User: A phenylalanine on a strand of the DUF4288 domain-containing protein from Hahella sits amid the site this minibinder is meant to cover.

Target: MKIFWVIDTKVTALEGCGLSDDGSTYIFGRTVVPASTEEEAVSALKAHFDQGRIQLEEVISVVAYDEGDWSSDRHLLSKAYRLAKATNDIRSAAFISERSRDYTERKQQGLLDEEK

Starting binder: PRRILIRKDDKGNTYVIVVTERGNTLIVVIFGYDENGEIFGYIYVEIFKEEDPFLDEYIDQVL

A model of the two together, with the target as the first chain:
Amino acid sequence: MKIFWVIDTKVTALEGCGLSDDGSTYIFGRTVVPASTEEEAVSALKAHFDQGRIQLEEVISVVAYDEGDWSSDRHLLSKAYRLAKATNDIRSAAFISERSRDYTERKQQGLLDEEK
Amino acid sequence: PRRILIRKDDKGNTYVIVVTERGNTLIVVIFGYDENGEIFGYIYVEIFKEEDPFLDEYIDQVL
């Protein structure tokens, strides 16, 4: 029986990677990985990123989809989950640059008006 | 085929959304520019072609 793991990662784009950027050093991804165990899921994700020339800098969290609270998700997780289930394969939700994430966090906290 | 969409928010930001077709998927890249025209963000996502009618909803969710 396979579990669909939701893995939050901090990554960098290596030369030849399909991701482009806005000058950010880091990019944050949320990826759905079918696997039997957490350890298997992380290993599979790293191999998947290596093939795509994405350098895995940090595994931020690993949570089974059925056990997580995704009400605050801003990566389109539900779409990635549907794709992963339909294909029984690794599917990444949106990749969000460090600058985009910082902007969104300031907006949610009401800090955007402080610049005046 | 490539498609470019422009969205603006109530803070003066401009979002340039570039949609590129690849096989059965659409590659959606969003560039954020502030009111001074300076880039402040990058978002990358892939969707199925049949999900194109939901693209605006997906954009709203990630922004």
């Amino acid at each position: 029986m396979k579990i669909f793991w939701v893995i939050d990662t901090k990554v960098t784009a290596l030369e030849g990677c399909g991701l482009s950027d806005d000058g950010s050093t880091y990019i944050f991804g949320r990826t759905v990985v079918p696997a039997s165990t957490e350890e298997e899921a992380v290993s599979a994700l790293k191999a998947h990123f290596d093939q795509g020339r994405i350098q895995l800098e940090e595994v931020i969290s690993v949570v089974a989809y059925d056990e997580g609270d995704w009400s605050s998700d801003r990566h389109l997780l539900s779409k990635a989950y549907r794709l992963a289930k339909a294909t029984n394969d690794i599917r990444s939700a949106a990749f969000i640059s460090e600058r985009s994430r910082d902007y969104t966090e300031r907006k949610q906290q009401g800090l955007l008006d402080e610049e005046k | 085929p490539r498609r470019i969409l422009i969205r603006k928010d109530d803070k003066g930001n401009t979002y340039v959304i570039v949609v590129t077709e690849r096989g059965n998927t659409l590659i959606v890249v969003i560039f954020g520019y502030d009111e001074n025209g300076e880039i402040f963000g990058y978002i990358y996502v892939e969707i199925f072609k049949e999900e194109d009618p939901f693209l605006d909803e997906y954009i709203d969710q990630v922004l």

How do they meet?

Model: All structures and outcomes here are computed predictions, with no experiment behind them. The binder's fourth strand pairs with that target strand, binder Tyr44 with target Phe95 and binder Tyr42 with target Ser97. The binder's helix rests on target Leu76 and Lys79. Each design changes the best design so far, initially the starting binder, and only improvements carry forward.

User: Binder Gly41, in the fourth strand, makes a backbone hydrogen bond to target Asp22, and binder Tyr58, in the helix, touches target Leu76 and Lys79. Is G41L with Y58D an improvement?

Model: No, it's predicted to be on par. Leu41 meets target Ser100, while Asp58 keeps the tyrosine's partners and forms a salt bridge with target Lys79. Binder Tyr42 loses some backbone hydrogen bonding, so gains and losses may cancel.

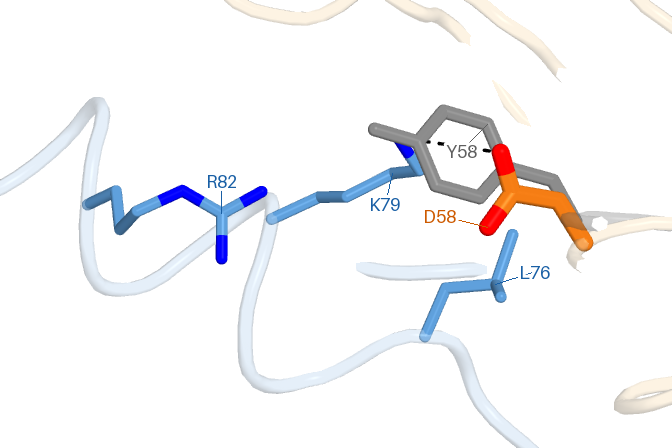
Y58D beside target Leu76, Lys79 and Arg82, with the old side chain gray, the new one orange and target residues blue. Only one of the repeated predictions is pictured each time, with dashes for its possible hydrogen bonds; the description keeps to bonds found in a majority of the models.

User: Binder Glu46, in the fourth strand, grazes target Lys79, and binder Glu51, in a loop, forms a salt bridge with it. With E46Y and E51Q, would binding get stronger?

Model: No, it's expected to weaken instead. The binder can't be placed reliably, so its new contacts are unknown. Removing negative charge near the lysine is a plausible cause.

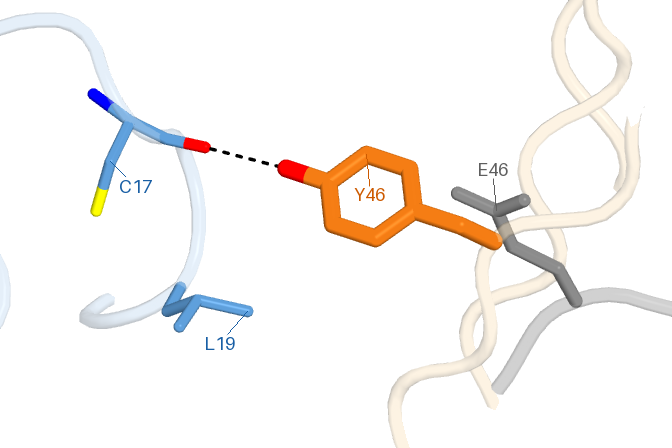
E46Y with target Cys17 and Leu19.

User: Binder Phe31, in the third strand, brushes target Ser20, and binder Ile47, in the fourth, lies against target Lys79. Do F31Y and I47R strengthen the hold?

Model: No, predicted binding gets weaker, and no dependable arrangement emerges. Arginine might repel the target lysine, though neither change is tried alone.

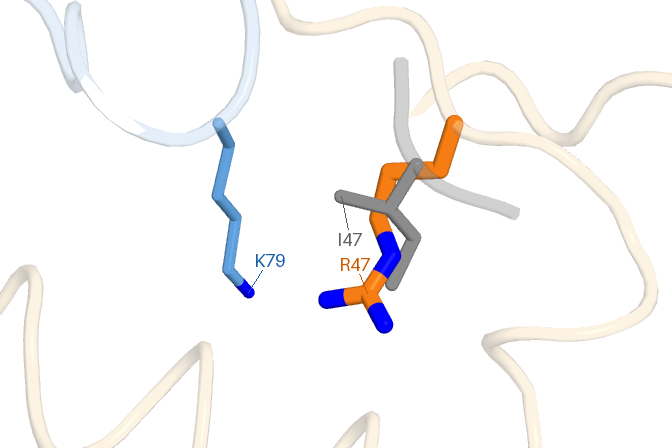
I47R with target Lys79.

User: Binder Lys11, in a loop, just reaches target Tyr103 and Leu112. Is binding preserved with K11R plus E51Q, at the salt bridge to target Lys79?

Model: No, it's predicted to be reduced, with the binder's position uncertain. K11R retains its charge, so suspicion falls on neutralizing binder Glu51.

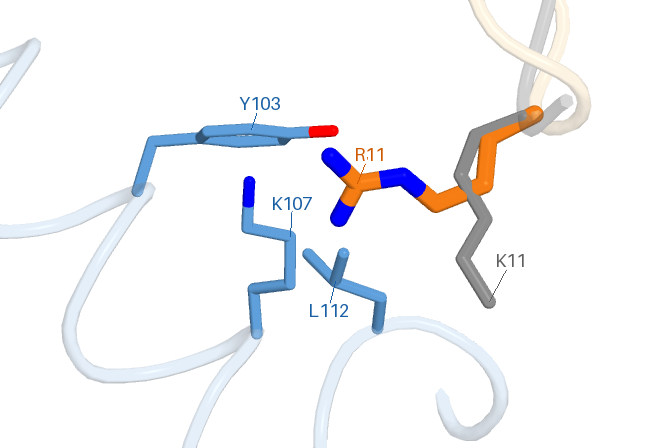
K11R, overlaid on the earlier design's pose, with target Tyr103, Lys107 and Leu112.

User: E51H replaces that same bridging glutamate, and L63Q replaces the binder's terminal leucine, whose backbone bonds to target Lys107. Would you keep or drop the pair?

Model: Drop it; computed binding suffers. The new contacts can't be trusted, but another setback involving binder Glu51 suggests that its charge matters.

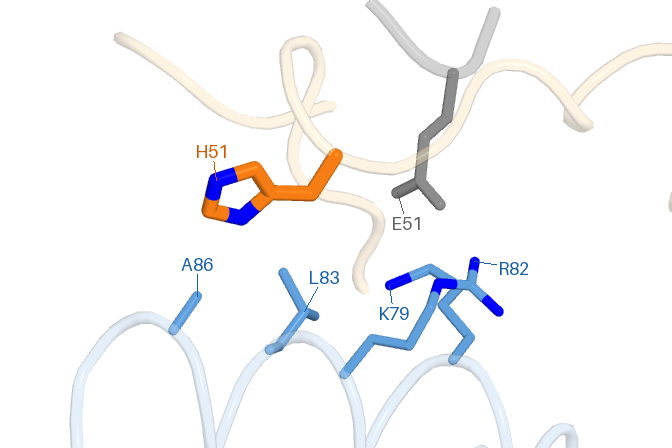
E51H, overlaid on the earlier design's pose, with target Lys79, Arg82, Leu83 and Ala86.

User: Binder Lys11 skims target Tyr103 and Leu112, as binder Phe31 does target Ser20. Do K11I and F31L enhance binding?

Model: No, modelled binding is essentially unaltered. Ile11 makes only glancing contact, and Leu31 makes none consistently. Backbone bonds to target Ser100 and Lys107 disappear elsewhere, apparently at little cost.

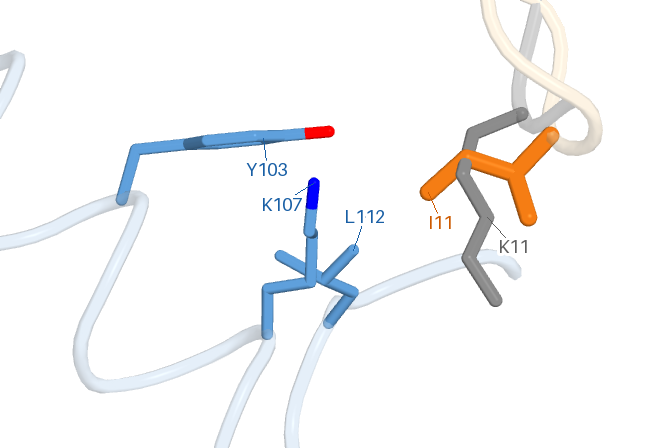
K11I with target Tyr103, Lys107 and Leu112.

User: Binder Tyr42 lies against target Ser20, Asp22 and Ser97, hydrogen-bonding to the Ser20 backbone. Along the same strand, binder Val45 touches target Ala94. Is Y42H with V45Y an improvement?

Model: No, the prediction puts it level. His42 bonds to the backbone of target Leu19 instead, and Tyr45 reaches target Leu76 as well as Ala94. Histidine may be a fair substitute, or the added packing may hide a loss.

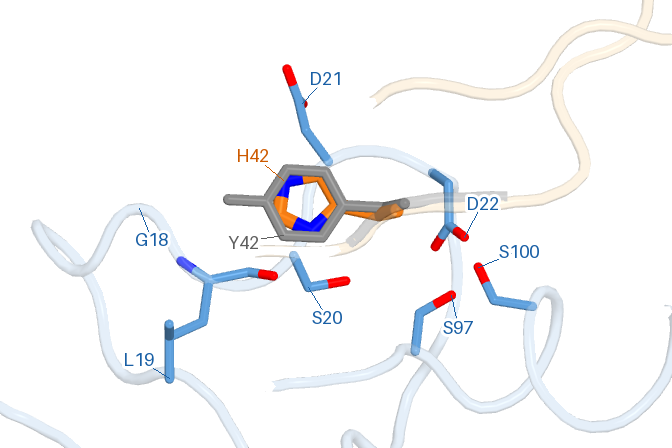
Y42H with the target's Gly18 to Asp22 loop, Ser97 and Ser100.

User: Binder Asp10, in a loop, has no lasting contact with the target. Would D10K make binding stronger?

Model: No, it's expected to stay about the same. Lys10 finds no partner either, which probably explains why reversing the charge matters so little here.

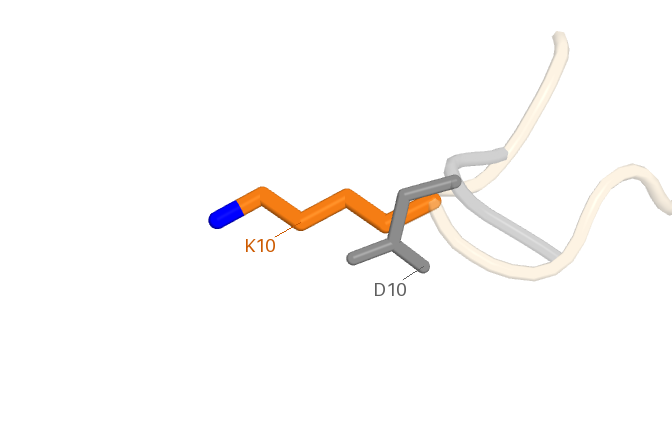
D10K, with no target residue near enough to draw.

User: In the fourth strand, binder Phe40 touches target Tyr103 and binder Ile43 touches target Ile96. Do F40Y and I43K tighten the hold?

Model: No, predicted binding stays roughly where it was. Both keep their partners, lysine presumably using its hydrocarbon stem. Tyr40 gains a backbone bond to target Ser100 as binder Tyr42 loses its own.

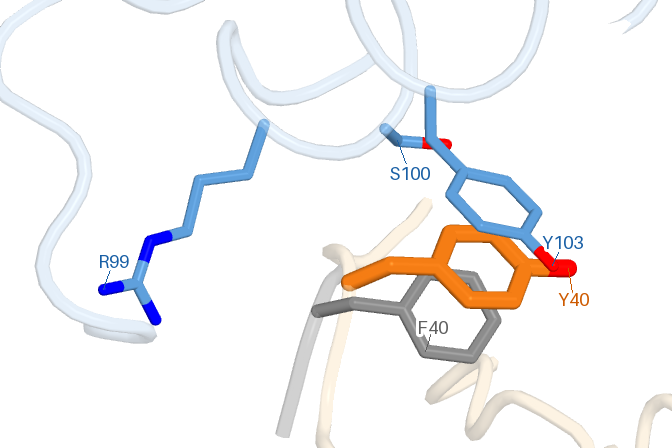
F40Y with target Arg99, Ser100 and Tyr103.

User: Binder Val29, in the third strand, makes no stable contact, while binder Phe48, in the fourth, rests on target Leu83. Is binding preserved with V29E and F48E?

Model: Preserved and greatly improved, by prediction, so this becomes the best design so far. Glu29 hydrogen-bonds to target Ser20, while Glu48 only grazes target Leu83 and Arg91. Reaching the serine with a longer, polar side chain may help, but this pair doesn't separate the contributions.

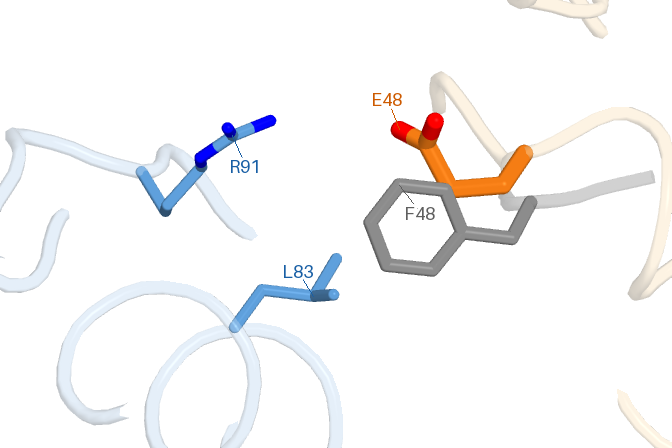
F48E with target Leu83 and Arg91.

User: Binder Tyr44 lies against target Leu19 and Phe95, and binder Leu63 now brushes target Arg74 and Lys107. Would you keep or drop Y44Q with L63Q?

Model: Drop it; predicted binding suffers badly. Gln44 keeps the strand pairing and bonds to the backbone of target Gly18, but loses the packing against target Phe95. Gln63 remains peripheral, so the missing aromatic ring is the likelier cause.

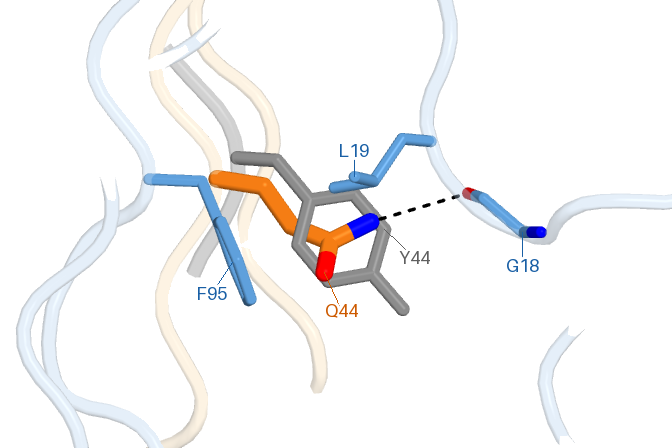
Y44Q with target Gly18, Leu19 and Phe95.

User: Binder Glu29 and Tyr42 both hydrogen-bond to target Ser20. Do E29Y and Y42S enhance binding?

Model: No, computed binding is about unchanged. Tyr29 leans on target Ser20 and bonds to the backbone of target Gly18, while Ser42 bonds to target Ser20 and Asp22. This target loop seems to accept different hydrogen-bonding arrangements.

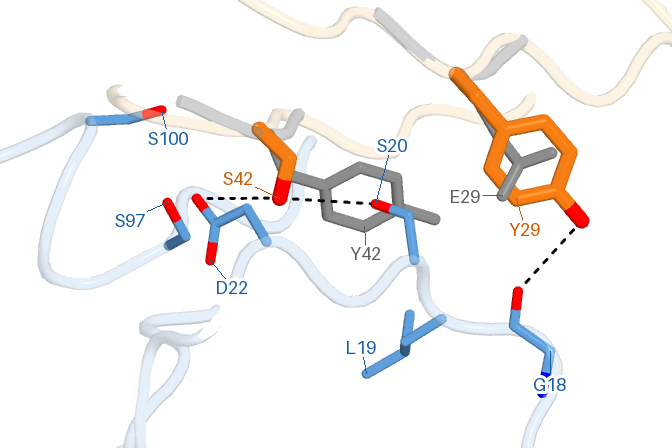
Y42S and E29Y with target Gly18, Ser20, Asp22 and Ser97.

User: Binder Tyr44 covers target Leu19 and Phe95, and the backbone of binder Glu46 bonds to target Lys79. Is Y44V with E46Q an improvement?

Model: No, it's a predicted step backward. Gln46 keeps that backbone bond, and Val44 still meets target Phe95 but loses Leu19. Valine is probably too small to span both, though the lost charge could also contribute.

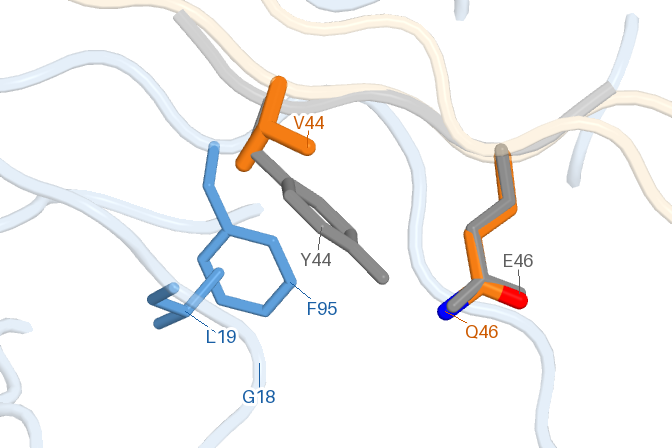
Y44V and E46Q with target Gly18, Leu19 and Phe95.

User: Binder Tyr42 bonds to the backbone of target Ser20, and binder Ile43 rests on target Ile96. With Y42I and I43L, would binding get stronger?

Model: No, it's expected to weaken sharply. Leu43 touches target Ala94 and Ile96. Ile42 still lies along the target loop, but its side chain can't hydrogen-bond, and its backbone bond to target Ser100 goes, as does binder Gly41's to target Asp22. A greasy, branched residue probably suits this polar spot poorly.

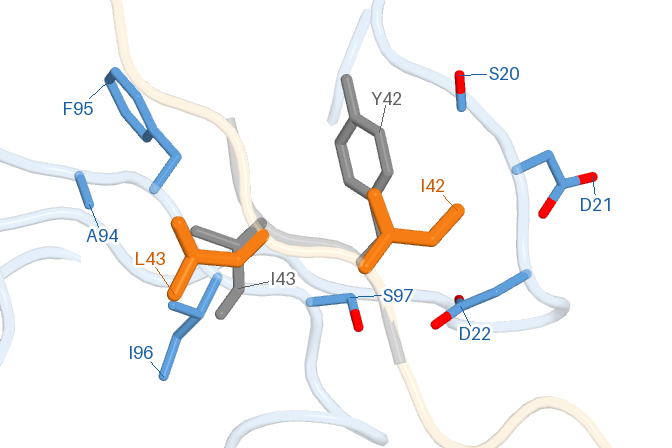
Y42I and I43L with target Ser20, Asp21, Asp22, Ala94 and Ile96.

User: Binder Ile39, in a loop, touches target Asp22 and bonds through its backbone to target Arg99. Binder Gln61, in the helix, touches target Leu76. Do I39N and Q61N strengthen the hold?

Model: No, modelled binding gets weaker. Both asparagines keep the same partners, so the contacts don't explain the loss.

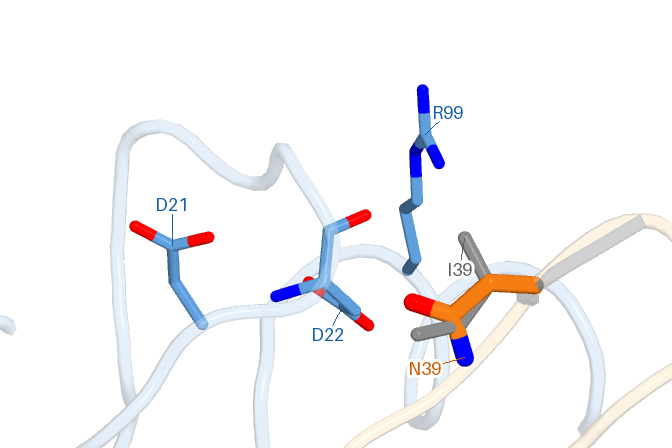
I39N with target Asp21, Asp22 and Arg99.

User: Binder Tyr42 sits against target Ser20 and Asp22, and binder Val62, in the helix, against target Leu76. Is binding preserved with Y42E and V62D?

Model: No, it's predicted to fall steeply, leaving no reliable picture of the complex. Glu42 may repel target Asp22, and Asp62 would put a charge against a leucine; either could be responsible.

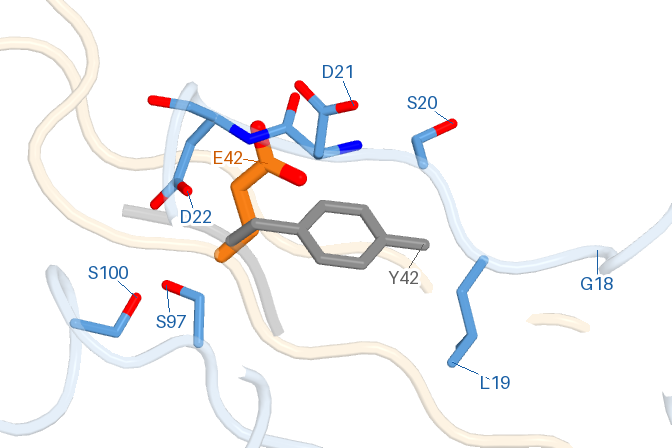
Y42E, overlaid on the earlier design's pose, with the target's Gly18 to Asp22 loop, Ser97 and Ser100.

User: Binder Lys11 only brushes target Tyr103 at this point. Would you keep or drop K11Y?

Model: Keep it; predicted binding improves greatly, making this the best design so far. Tyr11 nestles against target Lys107, Leu112, Asp113 and Glu114, and binder Asp10 gains a backbone pairing with target Glu115. The broad ring likely holds the target's tail against the binder loop.

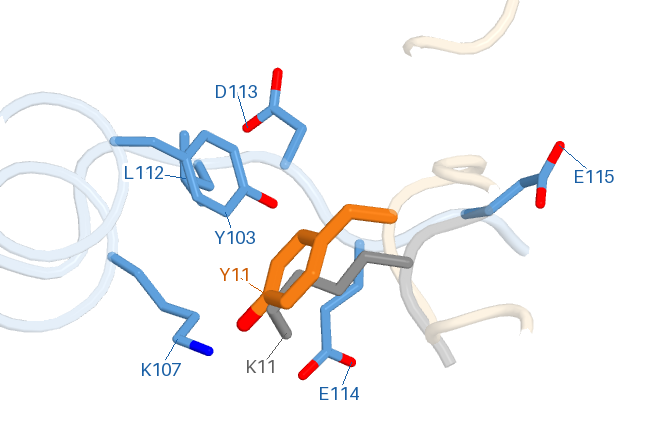
K11Y with target Tyr103, Lys107 and Leu112 through Glu115.

User: Binder Glu29 hydrogen-bonds to target Ser20. Does E29T enhance binding?

Model: No, it greatly reduces computed binding. Thr29 makes no lasting contact, and binder Asp10 loses its pairing with target Glu115. This lone change shows that the position matters; threonine, like valine, is probably too short to reach.

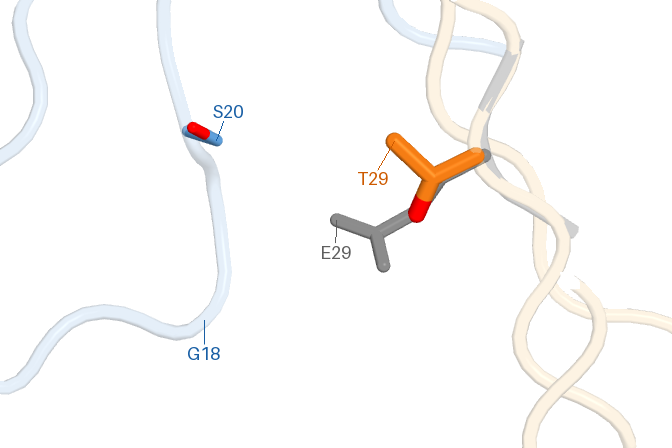
E29T with target Gly18 and Ser20.

User: Binder Asp10 pairs with the backbone of target Glu115 and sits near the like charge of target Glu114. Binder Val45 touches target Ala94. Is D10K with V45F an improvement?

Model: Yes, a predicted improvement, and both changes carry forward. Lys10 keeps the pairing and forms a salt bridge with target Glu114, while Phe45 spans target Leu76 and Ala94. D10K makes no difference in the starting binder, but may help once binder Tyr11 engages the tail. The added packing could also contribute, so neither change gets sole credit.

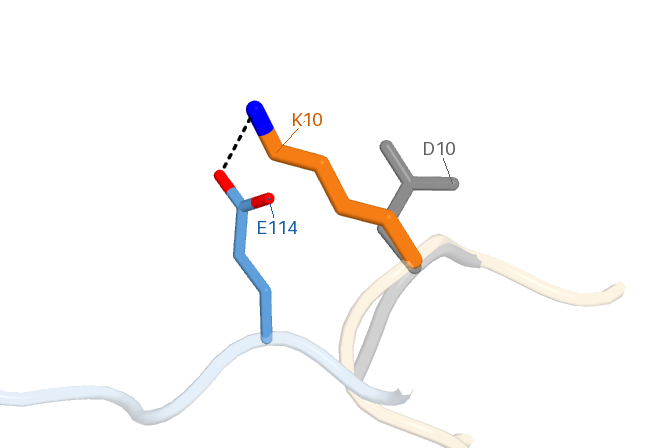
D10K with target Glu114.

User: Which design is best overall?

Model: The one carrying D10K, K11Y, V29E, V45F and F48E. It's predicted to bind far better than the start, with a confidently modelled interface.

Its sequence: PRRILIRKDKYGNTYVIVVTERGNTLIVEIFGYDENGEIFGYIYFEIEKEEDPFLDEYIDQVL

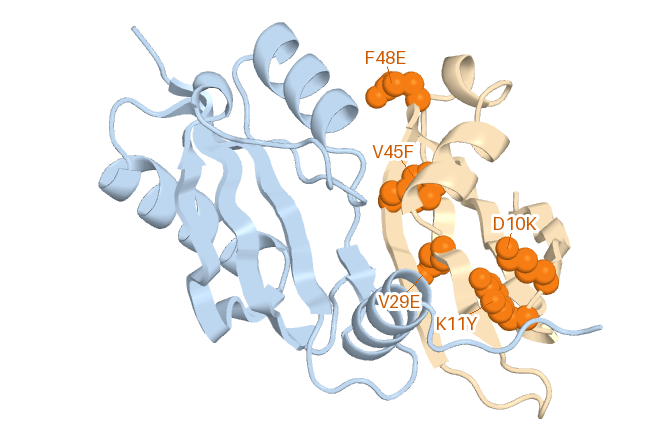
The whole final complex, with the target pale blue, the binder pale orange and side chains that differ from the start as orange spheres.

User: What does this target want from a binder?

Model: The predictions favor a strand paired with target Phe95 and Ser97, with a large aromatic residue at binder position 44 covering target Leu19 and Phe95. Facing the target's polar Ser20 loop, they favor an uncharged hydrogen-bonding side chain at binder position 42, such as tyrosine, histidine or serine, and a far-reaching one at 29, such as glutamate or tyrosine.

At the target's acidic tail, they favor binder Tyr11, probably helped by a positive charge at 10. Along the target helix, they favor binder Glu51 opposite target Lys79 and Arg82, and hydrophobic residues at binder positions 45 and 62 against target Leu76.

In the binder, they argue against short side chains at 29, isoleucine or an acid at 42, losing the ring at 44, neutralizing 51 and putting an acid at 62. The evidence is clearest for positions 11 and 29, where single changes shift the outcome; the other preferences are inferred from paired changes and modelled contacts.